Designing a minibinder against an archaeal phosphopantetheine adenylyltransferase

The target is phosphopantetheine adenylyltransferase from Archaea.

Target sequence: MARFERVVVAGTFNCIHQGHLKLLRTALEAGEKVVLGLTSDGFARRIKGTAKPYAERKRELEVVIGDEMKRCEIVEIHDEIGIAGEEKELQAIVVSTETEPNARKVNGARKRKGLTALEVIVIPLVNDVEGRKLSCRRLAKKSGGA

Starting binder sequence: SSFEEEAFEILKGFDPDRLMNFIFFRIEKVAELKKNGSDEETYRSAIQFLKRIITLLYKKEQEEKYEDN

In silico complex, binder last:
Amino acid sequence: MARFERVVVAGTFNCIHQGHLKLLRTALEAGEKVVLGLTSDGFARRIKGTAKPYAERKRELEVVIGDEMKRCEIVEIHDEIGIAGEEKELQAIVVSTETEPNARKVNGARKRKGLTALEVIVIPLVNDVEGRKLSCRRLAKKSGGA
Amino acid sequence: SSFEEEAFEILKGFDPDRLMNFIFFRIEKVAELKKNGSDEETYRSAIQFLKRIITLLYKKEQEEKYEDN
């Protein structure tokens, strides 16, 4: 039985790696329903520099989540707060150690709106073999395509 | 089946490490389905999809072994 009725997780999900999968699994285990805040193209470029089109990132998310999408809802977000600062029924937010400061911004915005603060579920940042952040460097190689 | 074919095309873009991590992610789902007593068709379908992903990983490992420079 899940701890919460509705949880939120957000990200760019530019190319899904094990860190993204842990966020998704944590959210899916914690909530009966999961709201997925997916960054708009404009927002994604502002924070990441480059990103695949929103539609492509959304489709990759849908594929990864699979049948569980029946209890998920993908919502486009344009800033760090997004839907997490607005939806009254949300109970918890899942973040990484890297994005944990965003949870404080979300809860600040909720307090200003008279909404209940979200419980913050923090997972560790997942790094590559040598402890560096996971990257999509080789996923952009065009010579090796399918 | 149409969904699975579209998913498979997307997964072809994953490198072996991402595919391996996705396989573990899907194994956890299969285990959950078994534990919760999900219907046999749902369980069997999940197993079949997992088998296809494992085959894809093997093919990608062979491709990267000869093309990775």

All structures and binding effects described here are predicted by computation, and none has been measured.

Q: What does I10Q/R26E do to the starting binder?

A: Predicted affinity is lower. Neither this mutant nor the starting binder can be placed reliably on the target, so contacts cannot explain the difference. The start remains the parent sequence, the best design so far and the basis for the next mutant.

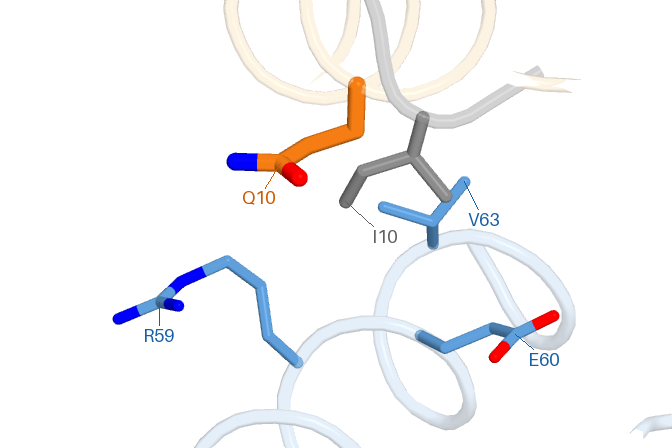
I10Q near target Arg59, Glu60 and Val63, with the old side chain gray, the new one orange and target residues blue. In every panel, a dashed line is a polar contact in that particular model; the discussion ignores those that don't recur across predictions.

Q: What happens with K29H, in the binder's second helix?

A: The modelled interface improves. The binder now takes a defined pose, with His29 hydrogen bonding to target Asp67 and Glu68 and resting against both. A compact polar ring may suit this acidic patch better than a long, flexible lysine. K29H is carried forward.

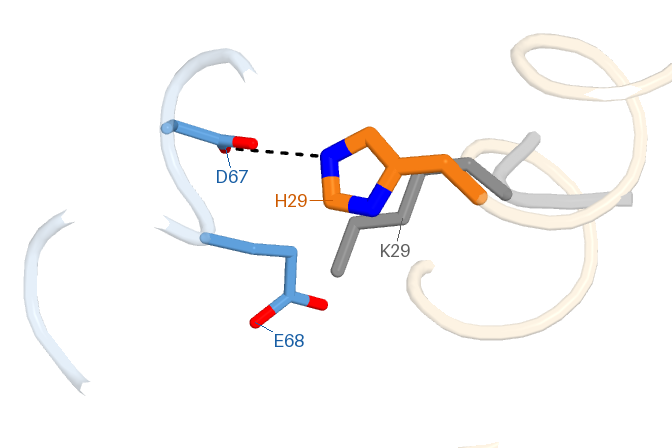
K29H beside target Asp67 and Glu68.

Q: How does F3M/F22Y fare?

A: It is expected to enhance affinity. Binder Tyr22 still lies against target Val64 and adds a hydrogen bond to its backbone, which a phenylalanine side chain cannot make. In the first helix, Met3 keeps target Arg59 but loses Val63. Elsewhere, binder Ile10 reaches target Glu60, and His29 loses its bond to Asp67. The new hydroxyl may be what helps, though it is not tested alone. Both substitutions stay.

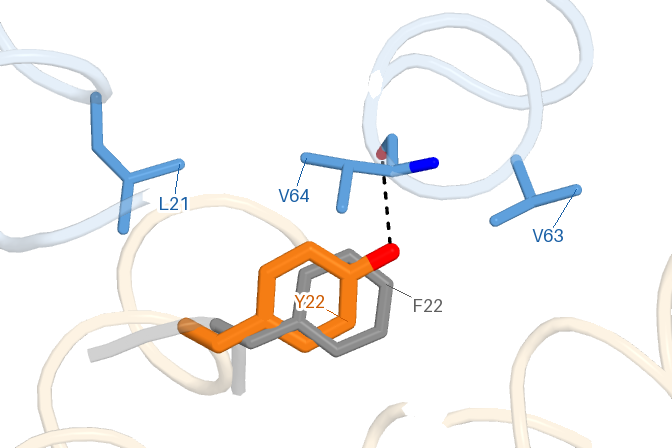
F22Y with target Leu21, Val63 and Val64.

Q: What about F25N/R26E, two neighbors in the second helix?

A: Predicted affinity is much lower. In the parent sequence, Phe25 nestles against target Leu21, Leu24 and Arg25, while binder Arg26 only grazes the target. The mutant has no reliable pose, perhaps because a small amide cannot cover that largely nonpolar patch, though the charge reversal could also contribute.

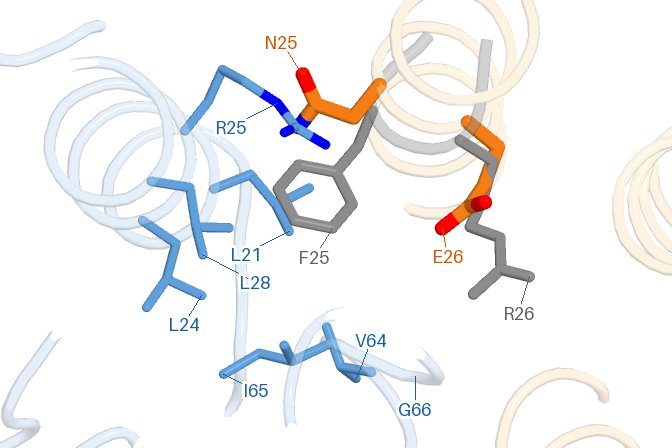
F25N/R26E laid onto the parent's pose, near target Leu21, Leu24, Arg25 and Val64.

Q: What is the effect of D15I/F25L?

A: The modelled interface deteriorates sharply, and no dependable pose emerges. Binder Asp15, in a loop, only brushes target Leu139 in the parent sequence, so the Phe25 ring is the more visible loss. The pair does not separate their effects.

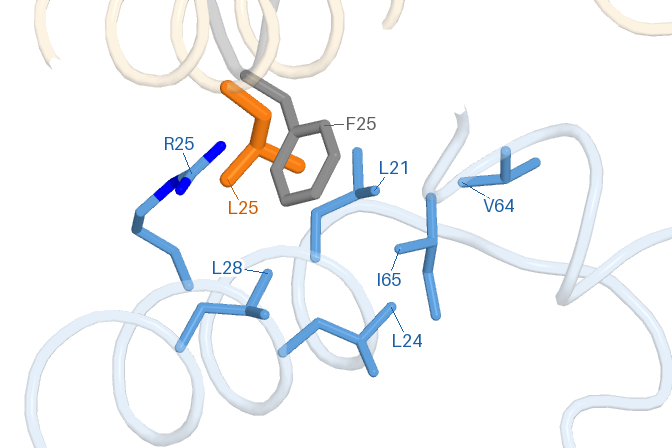
F25L laid onto the parent's pose, near target Leu21, Leu24 and Arg25.

Q: And F25L on its own?

A: This is expected to reduce affinity. The binder sits differently, with Leu25 against target Glu60, away from Leu21, Leu24 and Arg25. In this parent sequence, the ring seems to help hold the pose. The setback is milder than with D15I included, suggesting that D15I does harm of its own.

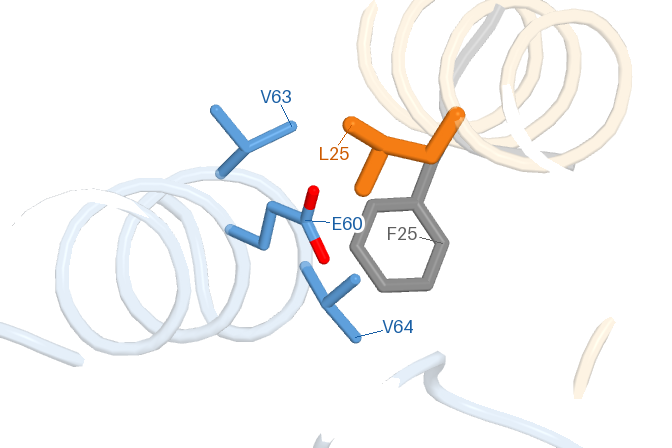
F25L with the old binder laid onto the new pose, near target Glu60, Val63 and Val64.

Q: How does I10H/N36K compare with the parent sequence?

A: Predicted affinity is higher. Binder His10 keeps the isoleucine's packing against target Glu60 and Val63 and adds a hydrogen bond to Glu60, a plausible benefit at a partly acidic site. Binder Asn36 had no lasting contact, whereas Lys36 lies near a like charge, target Arg71, as binder Glu4 now does near target Asp67. Despite these possible repulsions, both substitutions are kept.

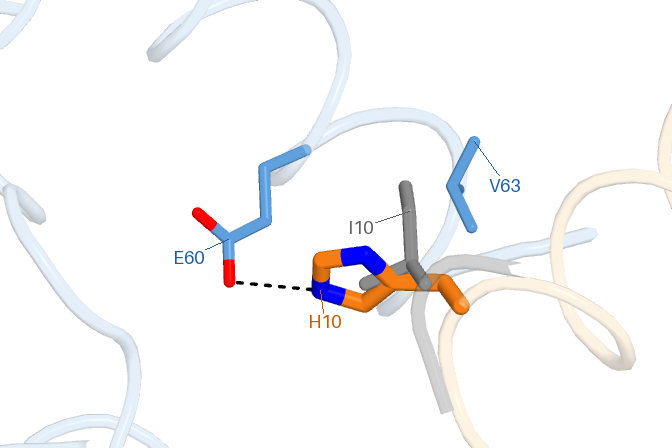
I10H beside target Glu60 and Val63.

Q: What comes of Y22W/H29K?

A: Predicted affinity is far lower, and the binder's placement becomes uncertain. The mutant removes the side chains that hydrogen bond to target Val64 and Glu68. Restoring lysine undoes an earlier gain and probably explains part of the drop, while the bulkier tryptophan may add to it.

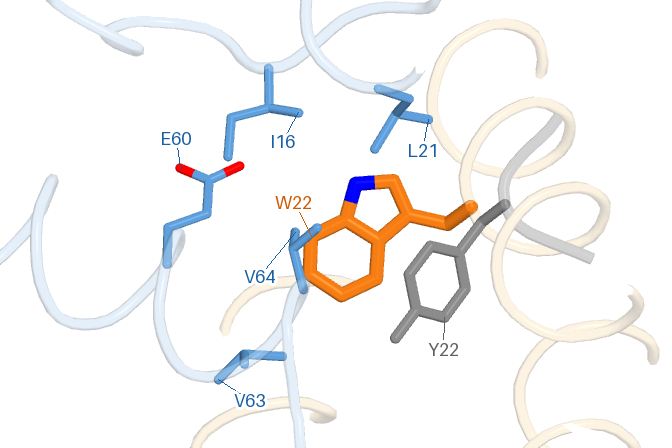
Y22W among target Ile16, Leu21 and Val64.

Q: What does F25Y/E28L change?

A: The modelled interface deteriorates. Binder Tyr25 still touches target Leu21 and Arg25 but loses Leu24, Leu28 and Val64, along with a backbone hydrogen bond to Arg25. Binder Leu28 lies against Arg25 without the salt bridge that Glu28 made. The pair seems to add polarity at a greasy spot and remove it beside a charge.

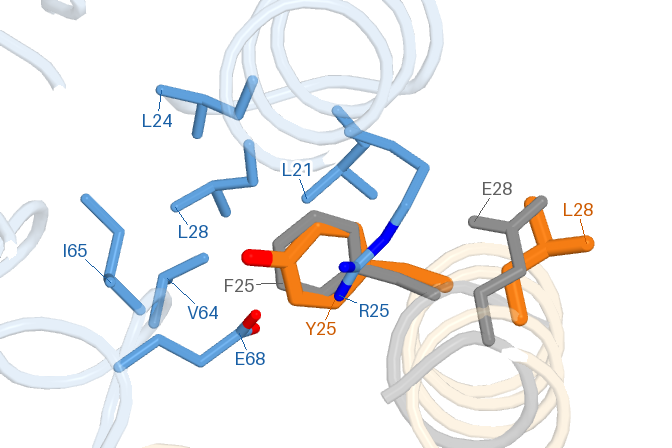
F25Y/E28L with target Leu21, Leu24, Arg25 and Leu28.

Q: How does the single substitution E28F do?

A: It is expected to reduce affinity greatly. Binder Phe28 spreads over target Arg25, Leu28 and Glu29, and other contacts appear, including a hydrogen bond from binder Asn21 to target Gln18. However, Arg25 loses both its salt bridge to position 28 and its hydrogen bond to the backbone of binder Phe25. Extra packing apparently cannot replace polar partners for this arginine.

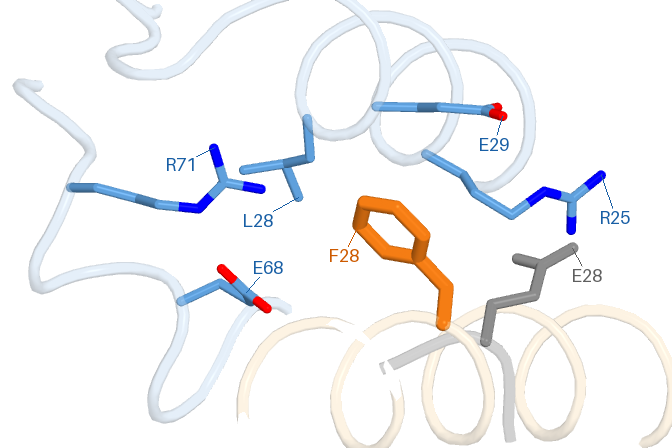
E28F beside target Arg25, Leu28 and Glu29.

Q: What happens when M3A/R18L/Y22S/E28N are made together?

A: The modelled interface deteriorates badly, leaving no trustworthy pose. In the parent sequence, Met3 hardly reaches the target, but Arg18 and Tyr22 bond to the backbones of target Ile16 and Val64, and Glu28 pairs with Arg25. Every replacement is shorter, so lost reach is a possible cause, with no single substitution to blame.

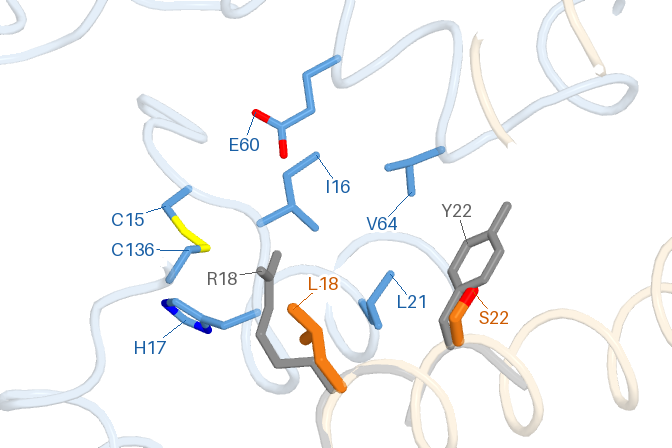
R18L/Y22S laid onto the parent's pose, near target Ile16, His17, Leu21 and Val64.

Q: Where does F25H/E32M lead?

A: Predicted affinity is much lower, and the pose is unresolved. Histidine offers a smaller, more polar ring to the target leucines around binder Phe25. Methionine cannot form the salt bridges of binder Glu32 with target Arg25 and Arg71, although it removes a like charge near Glu68. Either substitution could be responsible.

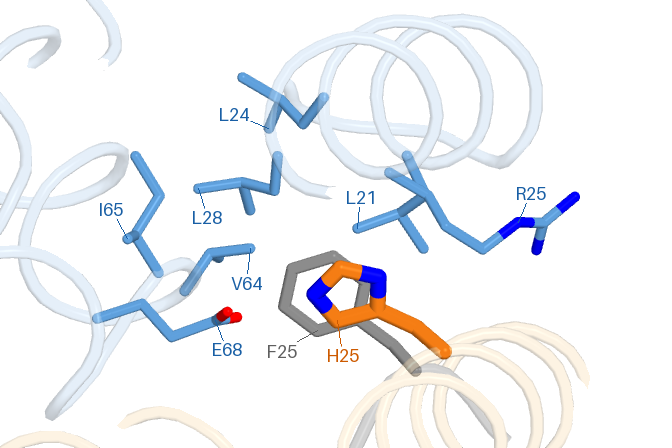
F25H among target Leu21, Leu24, Arg25 and Leu28.

Q: What is the result of R18L/E28Q?

A: The modelled interface improves. Binder Leu18 trades the hydrogen bond to target Ile16 for packing against His17 and Gln18. Binder Gln28 replaces the salt bridge with hydrogen bonds to target Arg25 and Glu29, which suits an amide that can both accept and donate. Binder Phe14 also meets target Arg138, while His10 loses its bond to Glu60. Position 28 seems able to do without a charge if it stays polar. Both substitutions enter the parent sequence.

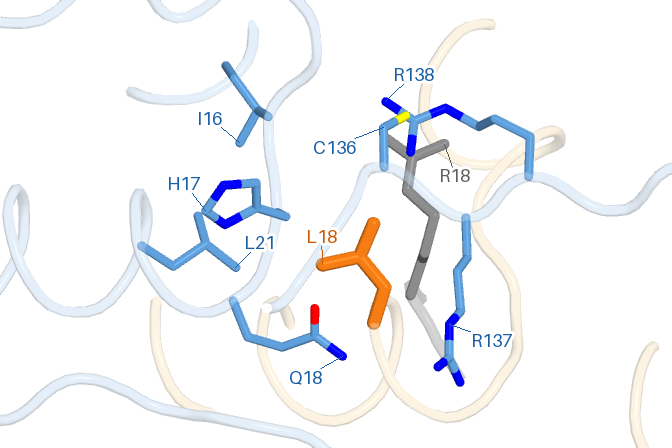
R18L near target Ile16, His17 and Gln18.

Q: What does A7F do in the first helix?

A: It is expected to reduce affinity severely. Binder Ala7 sits against target Val63, and with phenylalanine there the binder has no convincing pose. The helices probably approach too closely here to admit a ring.

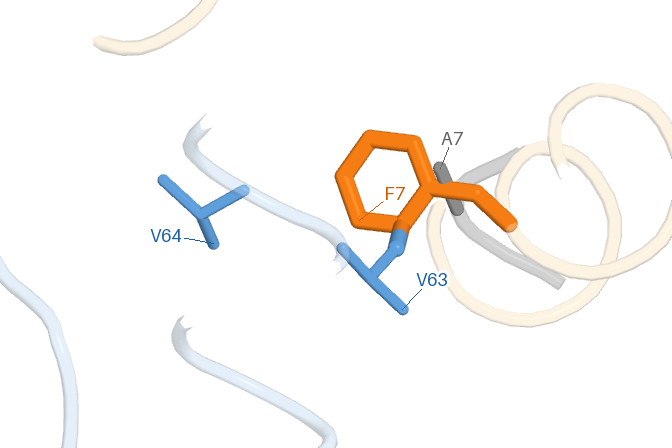
A7F beside target Val63 and Val64.

Q: How does Y22I/H29W turn out?

A: Predicted affinity is far lower, with no settled pose. An isoleucine side chain cannot reproduce the hydrogen bond from binder Tyr22 to target Val64, and tryptophan may be too large where His29 meets target Glu68. Their separate effects are unknown.

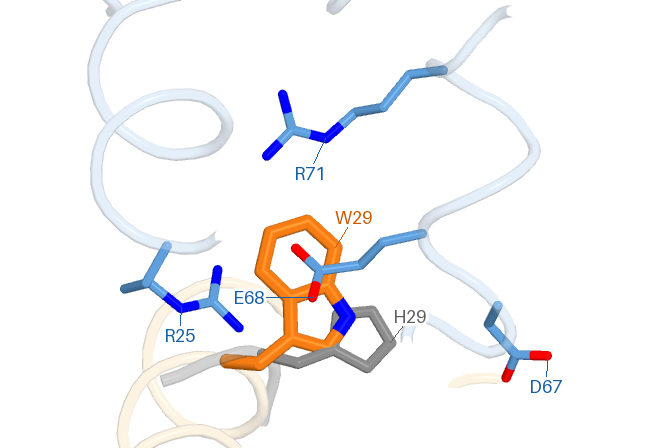
H29W laid onto the parent's pose, near target Asp67, Glu68 and Arg71.

Q: What about two serines, L18S/Q28S?

A: The modelled interface deteriorates markedly. Binder Ser18 leaves target His17 and only skims Gln18, while Ser28 touches target Arg25 but bonds to neither it nor Glu29. The pose shifts, and binder Phe14 parts from target Arg138. Serine seems too short at one or both positions.

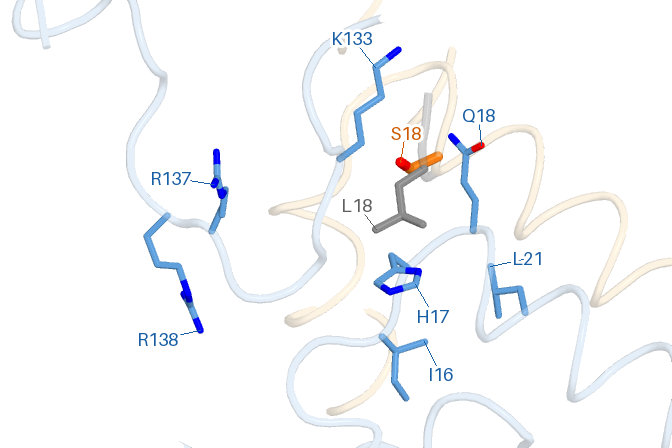
L18S near target His17, Gln18 and Arg138.

Q: What follows from G13T/N21E/F25L/E32Y?

A: Predicted affinity is higher. Binder Thr13 preserves a backbone-to-backbone hydrogen bond with target Leu139. Where Asn21 touched only target Gln18, binder Glu21 also reaches Leu21 and Lys22 and forms a salt bridge with Arg25. Binder position 32, without a steady contact in the parent sequence, now lays a tyrosine against target Arg71 and the target's own Glu32, hydrogen bonding to the latter.

Binder Leu25 retains only its packing against Arg25, but Leu18 picks up target Leu21, Phe24 meets Arg25, and Arg26 bonds to the backbone of target Ile65. Binder Glu6 and His10 lose some packing, and Gln28 loses its bond to Glu29. The new contacts may compensate for F25L, which was unfavorable alone. All four substitutions are kept.

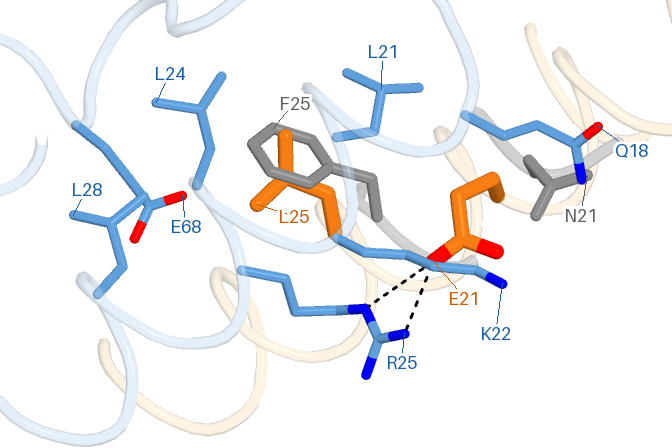
F25L/N21E with target Gln18, Leu21, Lys22 and Arg25.

This last mutant is the best design overall, with a confidently modelled interface and far higher predicted affinity than the start. It carries F3M/I10H/G13T/R18L/N21E/F22Y/F25L/E28Q/K29H/E32Y/N36K.

Final binder sequence: SSMEEEAFEHLKTFDPDLLMEYIFLRIQHVAYLKKKGSDEETYRSAIQFLKRIITLLYKKEQEEKYEDN

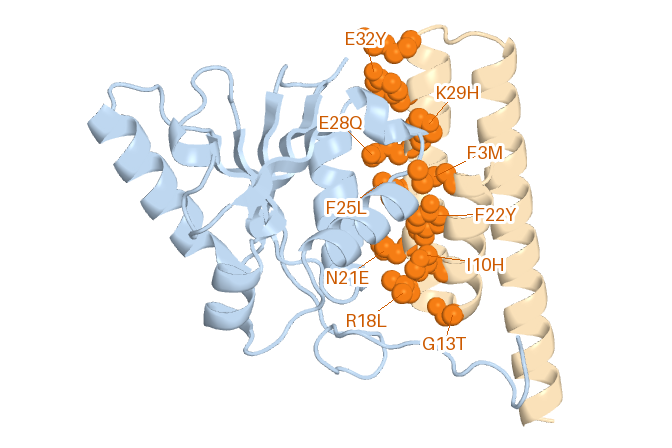
The whole final complex, with the target pale blue, the binder pale orange and side chains that differ from the start as orange spheres.

The predictions favor a binder whose second helix carries most of the interface, especially around target Arg25. That arginine is best served by long polar side chains, such as binder Glu21 and Gln28, with Phe24 and Leu25 packed alongside. Target Leu21 appears to want nonpolar cover, supplied by binder Leu18 and Tyr22, and the tyrosine also bonds to the backbone of target Val64. Further along, polar rings suit the acidic surface: binder His29 at Asp67 and Glu68, and Tyr32 at target Glu32, which also pairs with binder Lys36. Only His29 shows its benefit in isolation, so the other choices are best read as combinations.

On the first helix, the models favor a small Ala7 against target Val63, with Met3 and Glu6 at target Arg59 and His10 at Glu60. Binder Thr13, Phe14 and Asp15 hold the target loop from Arg137 to Leu139 through a backbone hydrogen bond, packing and a salt bridge.

The predictions argue against bulk at binder position 7 and hydrophobic residues at 28. Mutants that shorten position 28 or replace Tyr22 or His29 also fare poorly, though always alongside other changes. Phenylalanine is the safer choice at position 25 unless other residues add contacts, as they do around Leu25 in the final design.